Engineer: What surface of the target does the binder cover?

Analyst: A largely helical face of a Streptomycetaceae RelE/ParE family toxin, with hydrophobic and basic side chains toward one end and acidic ones toward the other. The binder, a nanobody, covers it with its CDR2 and CDR3 loops. All structures and binding changes here are computed, with no measurement to confirm them.

Engineer: The target sequence is MAGGGPGAGYSIEIGPEVREWLQQCPLPEYRAVERAADRLVEDGELLSFPLSSHLGGGLRELRVGPMRITYWLAPGRRAVLADGLP

The starting nanobody is QVQLVESGGGLVQPGGSLRLSCAASGFTFSNYNMAWFRQAPGKEREGVSWLLTLIDAETYVDSVKDRFTISRHNANNTVYLQMNMLKPEDTAIYYCAASSNFLPGYRERYFDYWGQGTQVTVSS

A model of the two together, with the target as the first chain:
Amino acid sequence: MAGGGPGAGYSIEIGPEVREWLQQCPLPEYRAVERAADRLVEDGELLSFPLSSHLGGGLRELRVGPMRITYWLAPGRRAVLADGLP
Amino acid sequence: QVQLVESGGGLVQPGGSLRLSCAASGFTFSNYNMAWFRQAPGKEREGVSWLLTLIDAETYVDSVKDRFTISRHNANNTVYLQMNMLKPEDTAIYYCAASSNFLPGYRERYFDYWGQGTQVTVSS
């Protein structure tokens, strides 16, 4: 199966900066981030351009329209969202 | 320790209304997304409405937009689903569900806690 199956996918952890950033997103943008996060849960490290890119040193970037969210993949199938840009 | 108990289901005529309640205990609403799902006989369980707690917003599947309203009352730790203009295709077992995952928070797989369901039957 491409990505993770039920119970095998990644979990999303939201850092305090991303949490505050998301709380100020309008609903349409929030829903777009949700769809991208769903792909990240399913695909994990296999998530690729155009939805994700490598920034070096293990850091990656979700690409959601004009928005960028930096993240790392951590042990235990965790995706840690660290910072967001409009 | 988290418990969800649905109530308010029943038999109603087409065009009628019902209000479902979900009494929650063992957690604080500000830490969870809340949702209503439903399962008709022979069908997969589908999402109906979501409270997106991180951004304090509500969303709905298209088939119930403008007919259903999700709300919460924090003092009573209760989530409601007001269902208006009910149709026979709304007949289902309705489940309240909670997820501590704010993102993503819409698909059934992301919900860790479930009530036992309440039957809604829309029939002449």

Numbering runs sequentially along each chain, not by an antibody scheme. What comes of changing the binder's leucine 52 to methionine, leucine 54 to methionine and tyrosine 110 to aspartate?

Analyst: The variant is predicted to bind far worse, with no reliable pose. Both CDR2 leucines originally rest on the target's Tyr30, and CDR3's Tyr110 hydrogen-bonds to its Asp38. An aspartate there might be repelled, but the replacements cannot be judged separately.

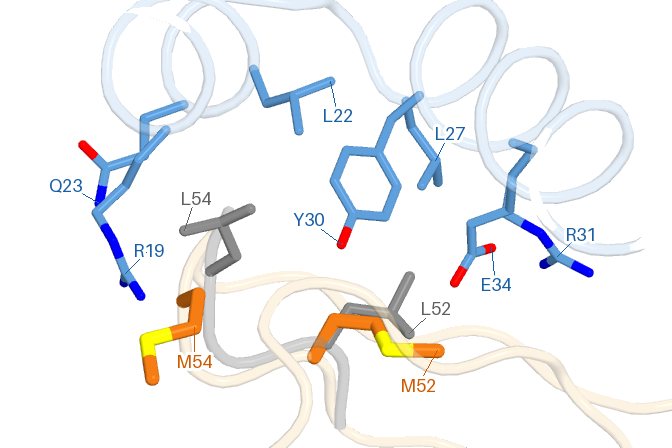
Leucines 52 and 54 to methionine, overlaid on the earlier pose near Arg19, Gln23 and Tyr30, with old side chains gray, new ones orange and target residues blue. In every panel, a dashed line is a polar contact in that particular model; a bond that most other predictions lack is treated as absent in the text.

Engineer: What about isoleucine 55 to alanine with tyrosine 106 to asparagine?

Analyst: That pair underperforms badly in silico, and its placement is uncertain. Ile55 in CDR2 lies against the target's Gln23, Leu27 and Tyr30, and Tyr106 in CDR3 against its Glu34 and Asp38. Smaller side chains may leave too little contact.

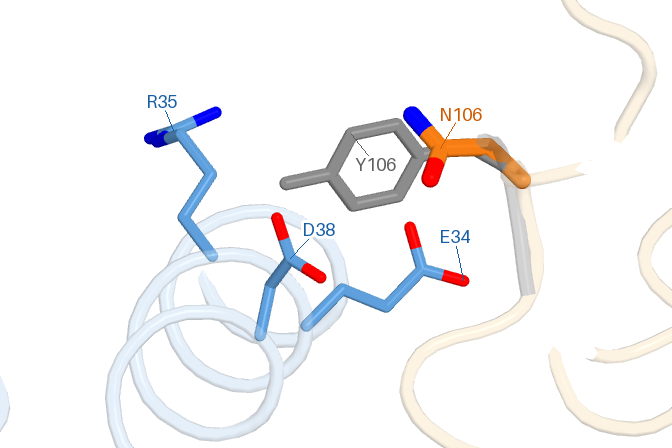
Tyrosine 106 to asparagine, beside the target's Glu34, Arg35 and Asp38.

Engineer: And isoleucine 55 to phenylalanine with tyrosine 106 to leucine?

Analyst: This is far inferior by the score, also without a trustworthy pose. Leucine cannot make Tyr106's hydrogen bond to the target's Asp38, and phenylalanine may fit poorly where Ile55 sits. Either could be responsible.

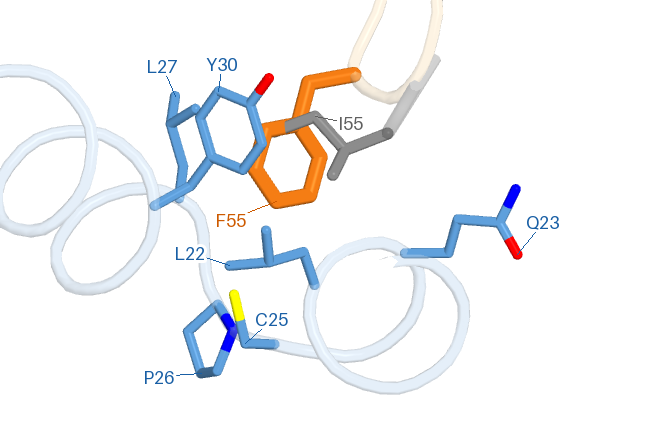
Isoleucine 55 to phenylalanine, near the target's Gln23, Leu27 and Tyr30.

Engineer: Within CDR3, how do proline 104 to glycine and arginine 109 to histidine fare?

Analyst: They are computed to be strongly unfavorable, and no dependable complex emerges. Glycine removes the ring that touches the target's Glu34, Ala37, Asp38 and Val41. Histidine, mostly neutral, is unlikely to preserve Arg109's salt bridge to the target's Glu42.

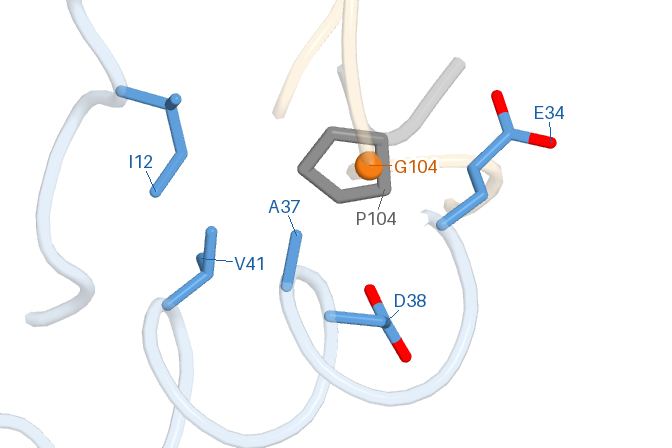
Proline 104 to glycine, with the target's Ala37, Asp38 and Val41.

Engineer: Take leucine 103 to methionine, proline 104 to asparagine and arginine 107 to histidine.

Analyst: Predicted binding is much worse, and the pose is unresolved. Leu103 and Pro104 normally meet around the target's Ala37, while Arg107 pairs with its Asp38 and Glu42. Disturbing nonpolar packing and charge pairing together may be too much.

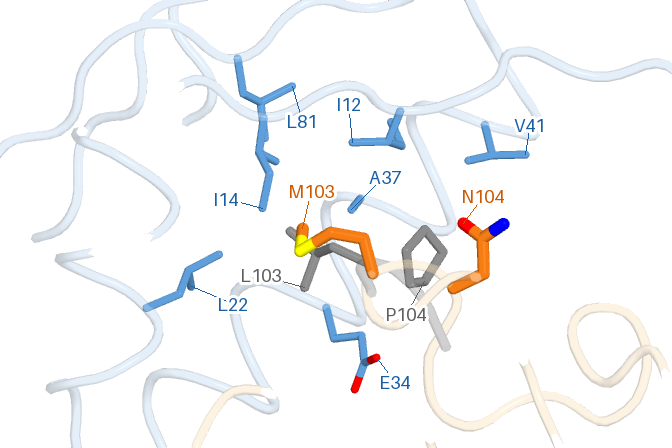
Leucine 103 to methionine and proline 104 to asparagine, near the target's Glu34, Ala37 and Val41.

Engineer: Suppose leucine 103 to methionine comes with arginine 107 to tyrosine and arginine 109 to methionine.

Analyst: The design underperforms by a wide margin in silico and has no credible placement. Both arginines facing the target's Glu42 become neutral, a plausible cost, although Met103 may contribute.

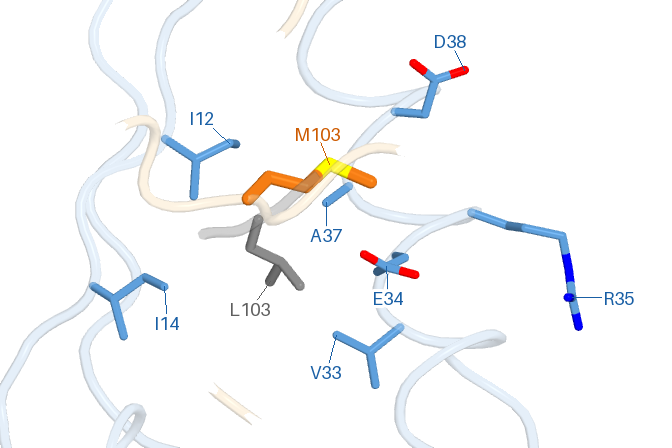
Leucine 103 to methionine, overlaid on the earlier pose by the target's Val33, Glu34 and Ala37.

Engineer: What happens with glutamate 58 to tyrosine and proline 104 to isoleucine?

Analyst: By the score, it is greatly inferior, with no firm pose. Glu58 in CDR2 only grazes the target's Leu27, and isoleucine keeps position 104 nonpolar, so the original contacts offer no clear explanation.

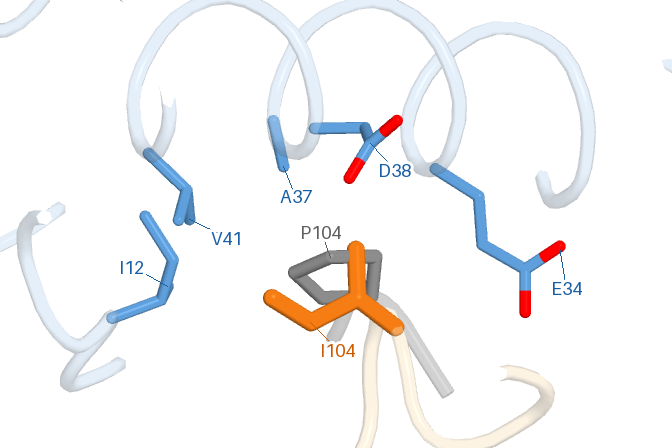
Proline 104 to isoleucine, near the target's Ile12, Ala37 and Val41.

Engineer: How about leucine 52 to asparagine, leucine 103 to arginine and arginine 109 to isoleucine?

Analyst: The combination is computed to be highly unfavorable and cannot be placed reliably. Polar groups replace leucines that touch the target's Tyr30, Val33 and Ala37, and isoleucine cannot form a salt bridge with its Glu42. Any of these could matter.

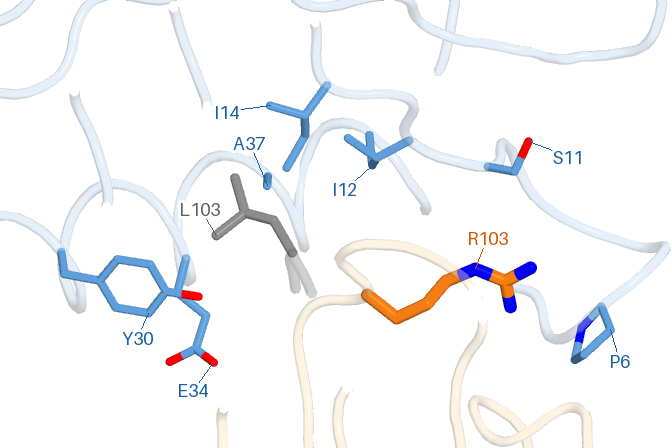
Leucine 103 to arginine, among the target's Ile12, Ile14, Tyr30 and Ala37.

Engineer: And threonine 59 to proline, proline 104 to glutamate and arginine 107 to valine?

Analyst: This variant is predicted to bind much worse, with its pose in doubt. It adds negative charge near the target's Asp38 while removing that residue's arginine partner, which probably hurts. Proline might also distort CDR2 where Thr59 meets the target's Arg31.

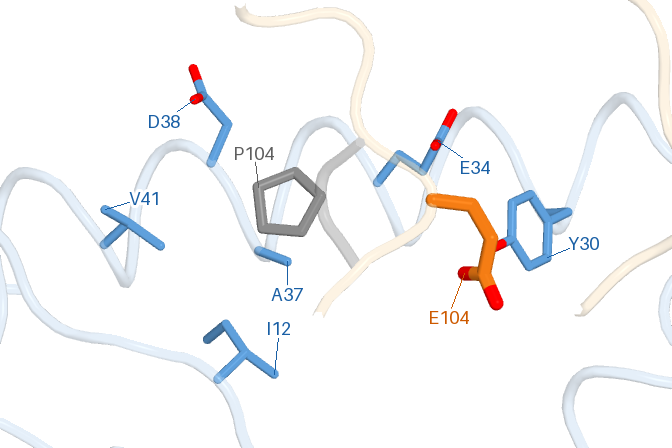
Proline 104 to glutamate, overlaid on the earlier pose near the target's Glu34, Ala37 and Asp38.

Engineer: What of threonine 59 to aspartate with proline 104 to leucine?

Analyst: It outperforms the start by a wide margin in silico and becomes the best design so far. Leu104 keeps the proline's contacts with the target's Ala37 and Asp38 and reaches its Ile12, plausibly burying more hydrophobic surface. Position 59 shifts from the target's Arg31 to Leu27, while the binder's Tyr106 leaves Asp38 for Arg31. Neither replacement is isolated, so neither gets sole credit.

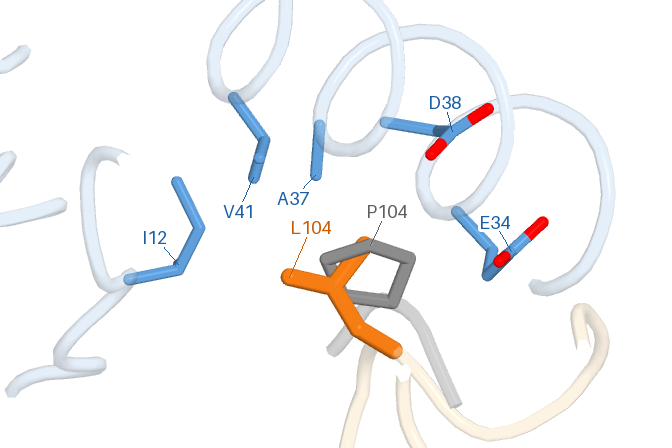
Proline 104 to leucine, with the target's Ile12, Ala37, Asp38 and Val41.

Engineer: On that design, what do glycine 105 to serine and tyrosine 106 to glycine do?

Analyst: The score is essentially unchanged, so neither is kept. Ser105 hydrogen-bonds to the target's Arg31 and Glu34, where glycine made little contact, but Tyr106's packing against those residues is lost. The effects may cancel.

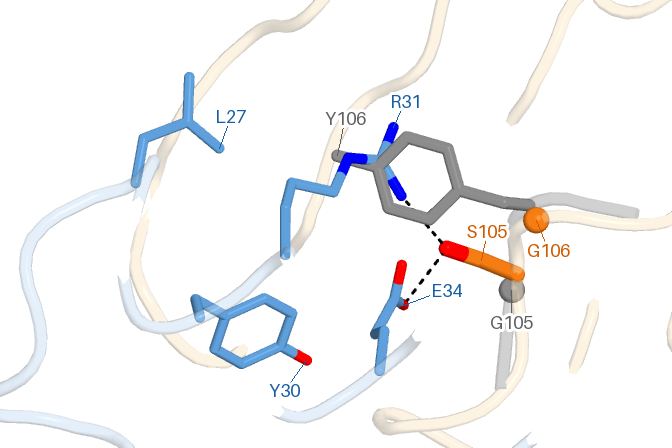
Glycine 105 to serine and tyrosine 106 to glycine, by the target's Arg31 and Glu34.

Engineer: Consider leucine 104 to asparagine with tyrosine 106 to arginine.

Analyst: These are computed to be very unfavorable. Asn104 only brushes the target's Ile12, Ala37 and Asp38, which leucine packs against. Arg106 gains a salt bridge to the target's Glu34 but sits close to its positive Arg31. Lost packing and repulsion probably outweigh the new pairing.

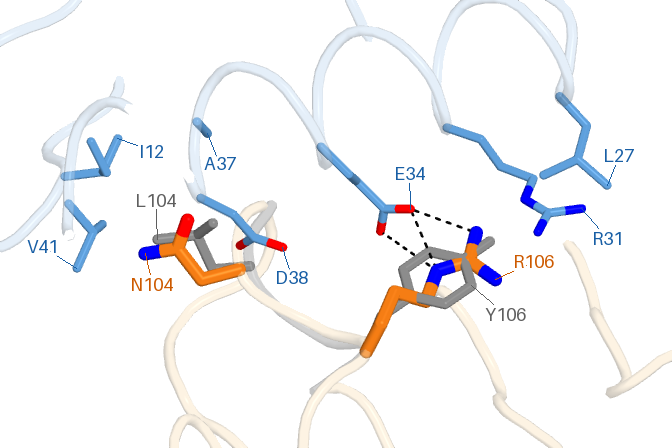
Leucine 104 to asparagine and tyrosine 106 to arginine, near the target's Ile12, Arg31, Glu34 and Ala37.

Engineer: What about phenylalanine 29 to valine, threonine 53 to alanine and tyrosine 106 to glycine?

Analyst: The result is inferior by the score. Gly106 trades packing on the target's Arg31 and Glu34 for a backbone hydrogen bond to Glu34, this time without Ser105 alongside. Positions 29 in CDR1 and 53 in CDR2 make no lasting target contact before or after, though they might affect loop shape.

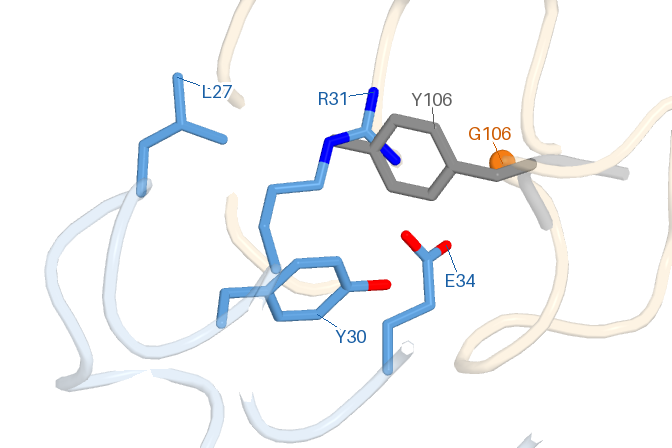
Tyrosine 106 to glycine, beside the target's Arg31 and Glu34.

Engineer: And aspartate 59 to valine with phenylalanine 102 to serine?

Analyst: That design is predicted to bind far worse. Val59 still touches the target's Leu27, and Ser102 in CDR3 retains the backbone hydrogen bond to its Tyr30. Aromatic packing on the target's Arg19 gives way to a hydrogen bond, perhaps a poor trade, but losing the charge at 59 could also count.

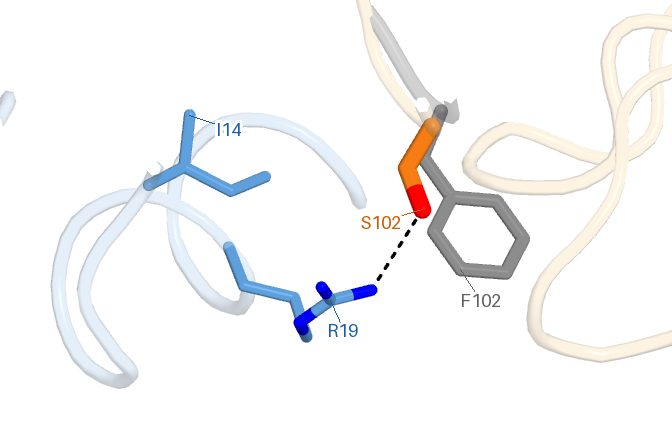
Phenylalanine 102 to serine, near the target's Ile14 and Arg19.

Engineer: How do aspartate 59 to isoleucine, leucine 103 to arginine and arginine 109 to valine compare?

Analyst: They underperform heavily in silico, leaving no convincing pose. Leu103 sits against the target's Tyr30, Val33, Glu34 and Ala37, a mostly nonpolar site that may resist a buried charge. Arg109's hydrogen bond to the backbone of the target's Pro6 is also forfeited, as is the charge at 59.

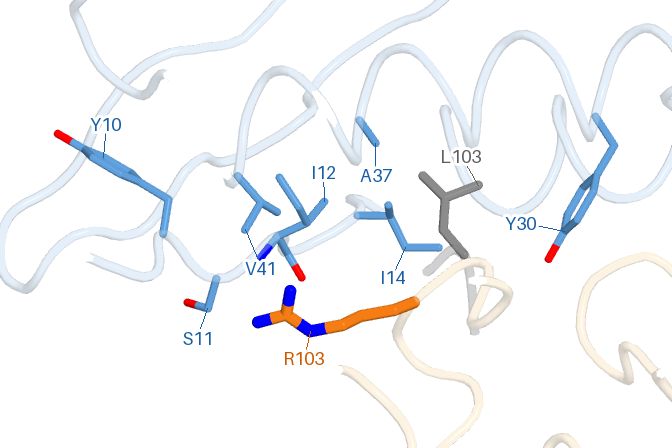
Leucine 103 to arginine, overlaid on the earlier pose near the target's Ile12, Tyr30 and Ala37.

Engineer: What follows from glutamate 58 to threonine, glycine 105 to serine and tyrosine 110 to glycine?

Analyst: This set is superior by the score and is carried forward as the best design so far. Ser105 hydrogen-bonds to the target's Glu34, now with Tyr106 retained, and the binder's Trp50, Leu52 and Asp59 close onto the target's Arg31. Those gains may outweigh losing Tyr110's contacts with the target's Asp38 and Val41, along with some packing by Phe102 and Leu103. Thr58, like the glutamate, only skims the target's Leu27.

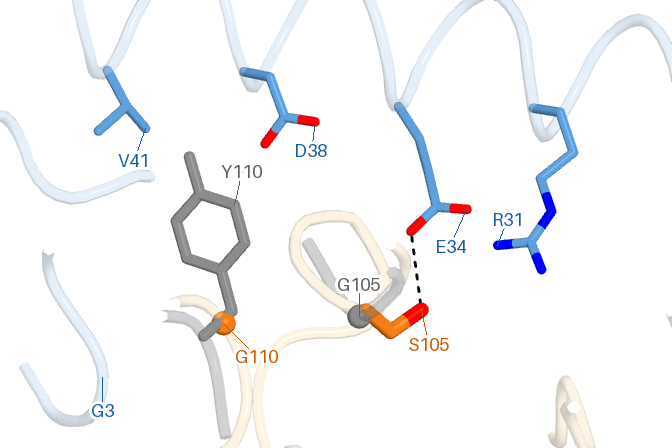
Tyrosine 110 to glycine and glycine 105 to serine, with the target's Arg31, Glu34, Asp38 and Val41.

Engineer: From there, what about asparagine 31 to aspartate and aspartate 59 to threonine?

Analyst: Predicted binding is about the same, so the best design so far stands. The binder's position 31, in CDR1, stays off the interface. Thr59 still touches the target's Leu27 and Arg31 but lacks the salt bridge Asp59 now makes with Arg31. That bridge seems dispensable, perhaps because CDR3 regains some packing.

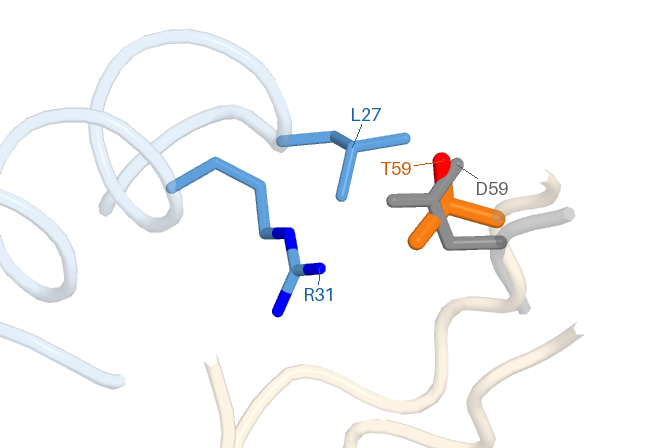
Aspartate 59 to threonine, by the target's Leu27 and Arg31.

Engineer: And leucine 54 to arginine with asparagine 101 to proline?

Analyst: The pair is computed to be severely unfavorable, and no secure pose results. Leu54 nestles among the target's Arg19, Leu22, Gln23 and Tyr30, where arginine could meet crowding and like charge. Proline would probably break the hydrogen bond from CDR3's Asn101 to the backbone of the target's Ile12.

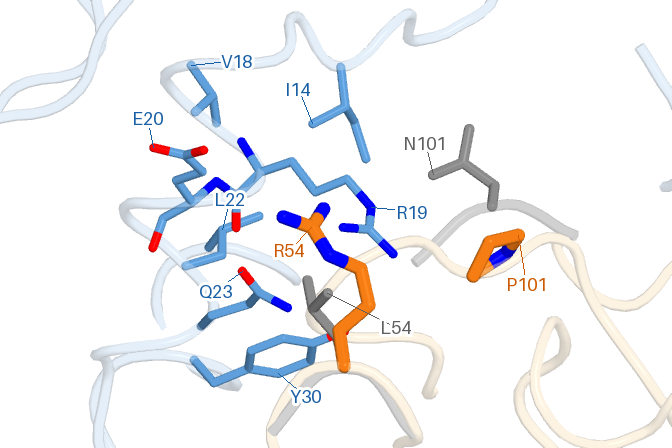
Leucine 54 to arginine and asparagine 101 to proline, overlaid on the earlier pose near the target's Ile14, Arg19, Leu22 and Tyr30.

Engineer: Which design is best overall?

Analyst: The one combining glutamate 58 to threonine, threonine 59 to aspartate, proline 104 to leucine, glycine 105 to serine and tyrosine 110 to glycine. It is predicted to bind far better than the start, with a confidently modelled interface.

Its sequence is QVQLVESGGGLVQPGGSLRLSCAASGFTFSNYNMAWFRQAPGKEREGVSWLLTLIDATDYVDSVKDRFTISRHNANNTVYLQMNMLKPEDTAIYYCAASSNFLLSYRERGFDYWGQGTQVTVSS

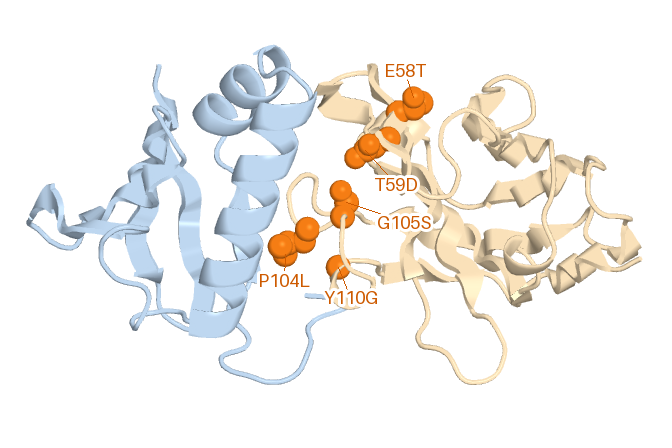
The whole final complex, with the target pale blue, the binder pale orange and side chains that differ from the start as orange spheres.

Engineer: So what does this target want from a binder?

Analyst: The predictions favor aliphatic side chains at binder positions 52, 54 and 55 around the target's Tyr30, and leucines at 103 and 104 against its Ile12, Ile14, Val33, Ala37 and Val41. They favor serine at 105 to hydrogen-bond with the target's Glu34, tyrosine at 106 against its Arg31, and arginines at 107 and 109 facing its Asp38 and Glu42. Asn101 and Phe102 appear worth keeping, while position 59 accepts aspartate or threonine and 110 can do without a side chain.

The predictions argue against polar or charged residues at the hydrophobic positions, removing the CDR3 arginines, and placing like charges together. Hydrophobicity alone is no guarantee, since the variants with methionine at 103 or isoleucine at 104 also fare poorly. Every trial combines replacements, so these preferences remain inferences.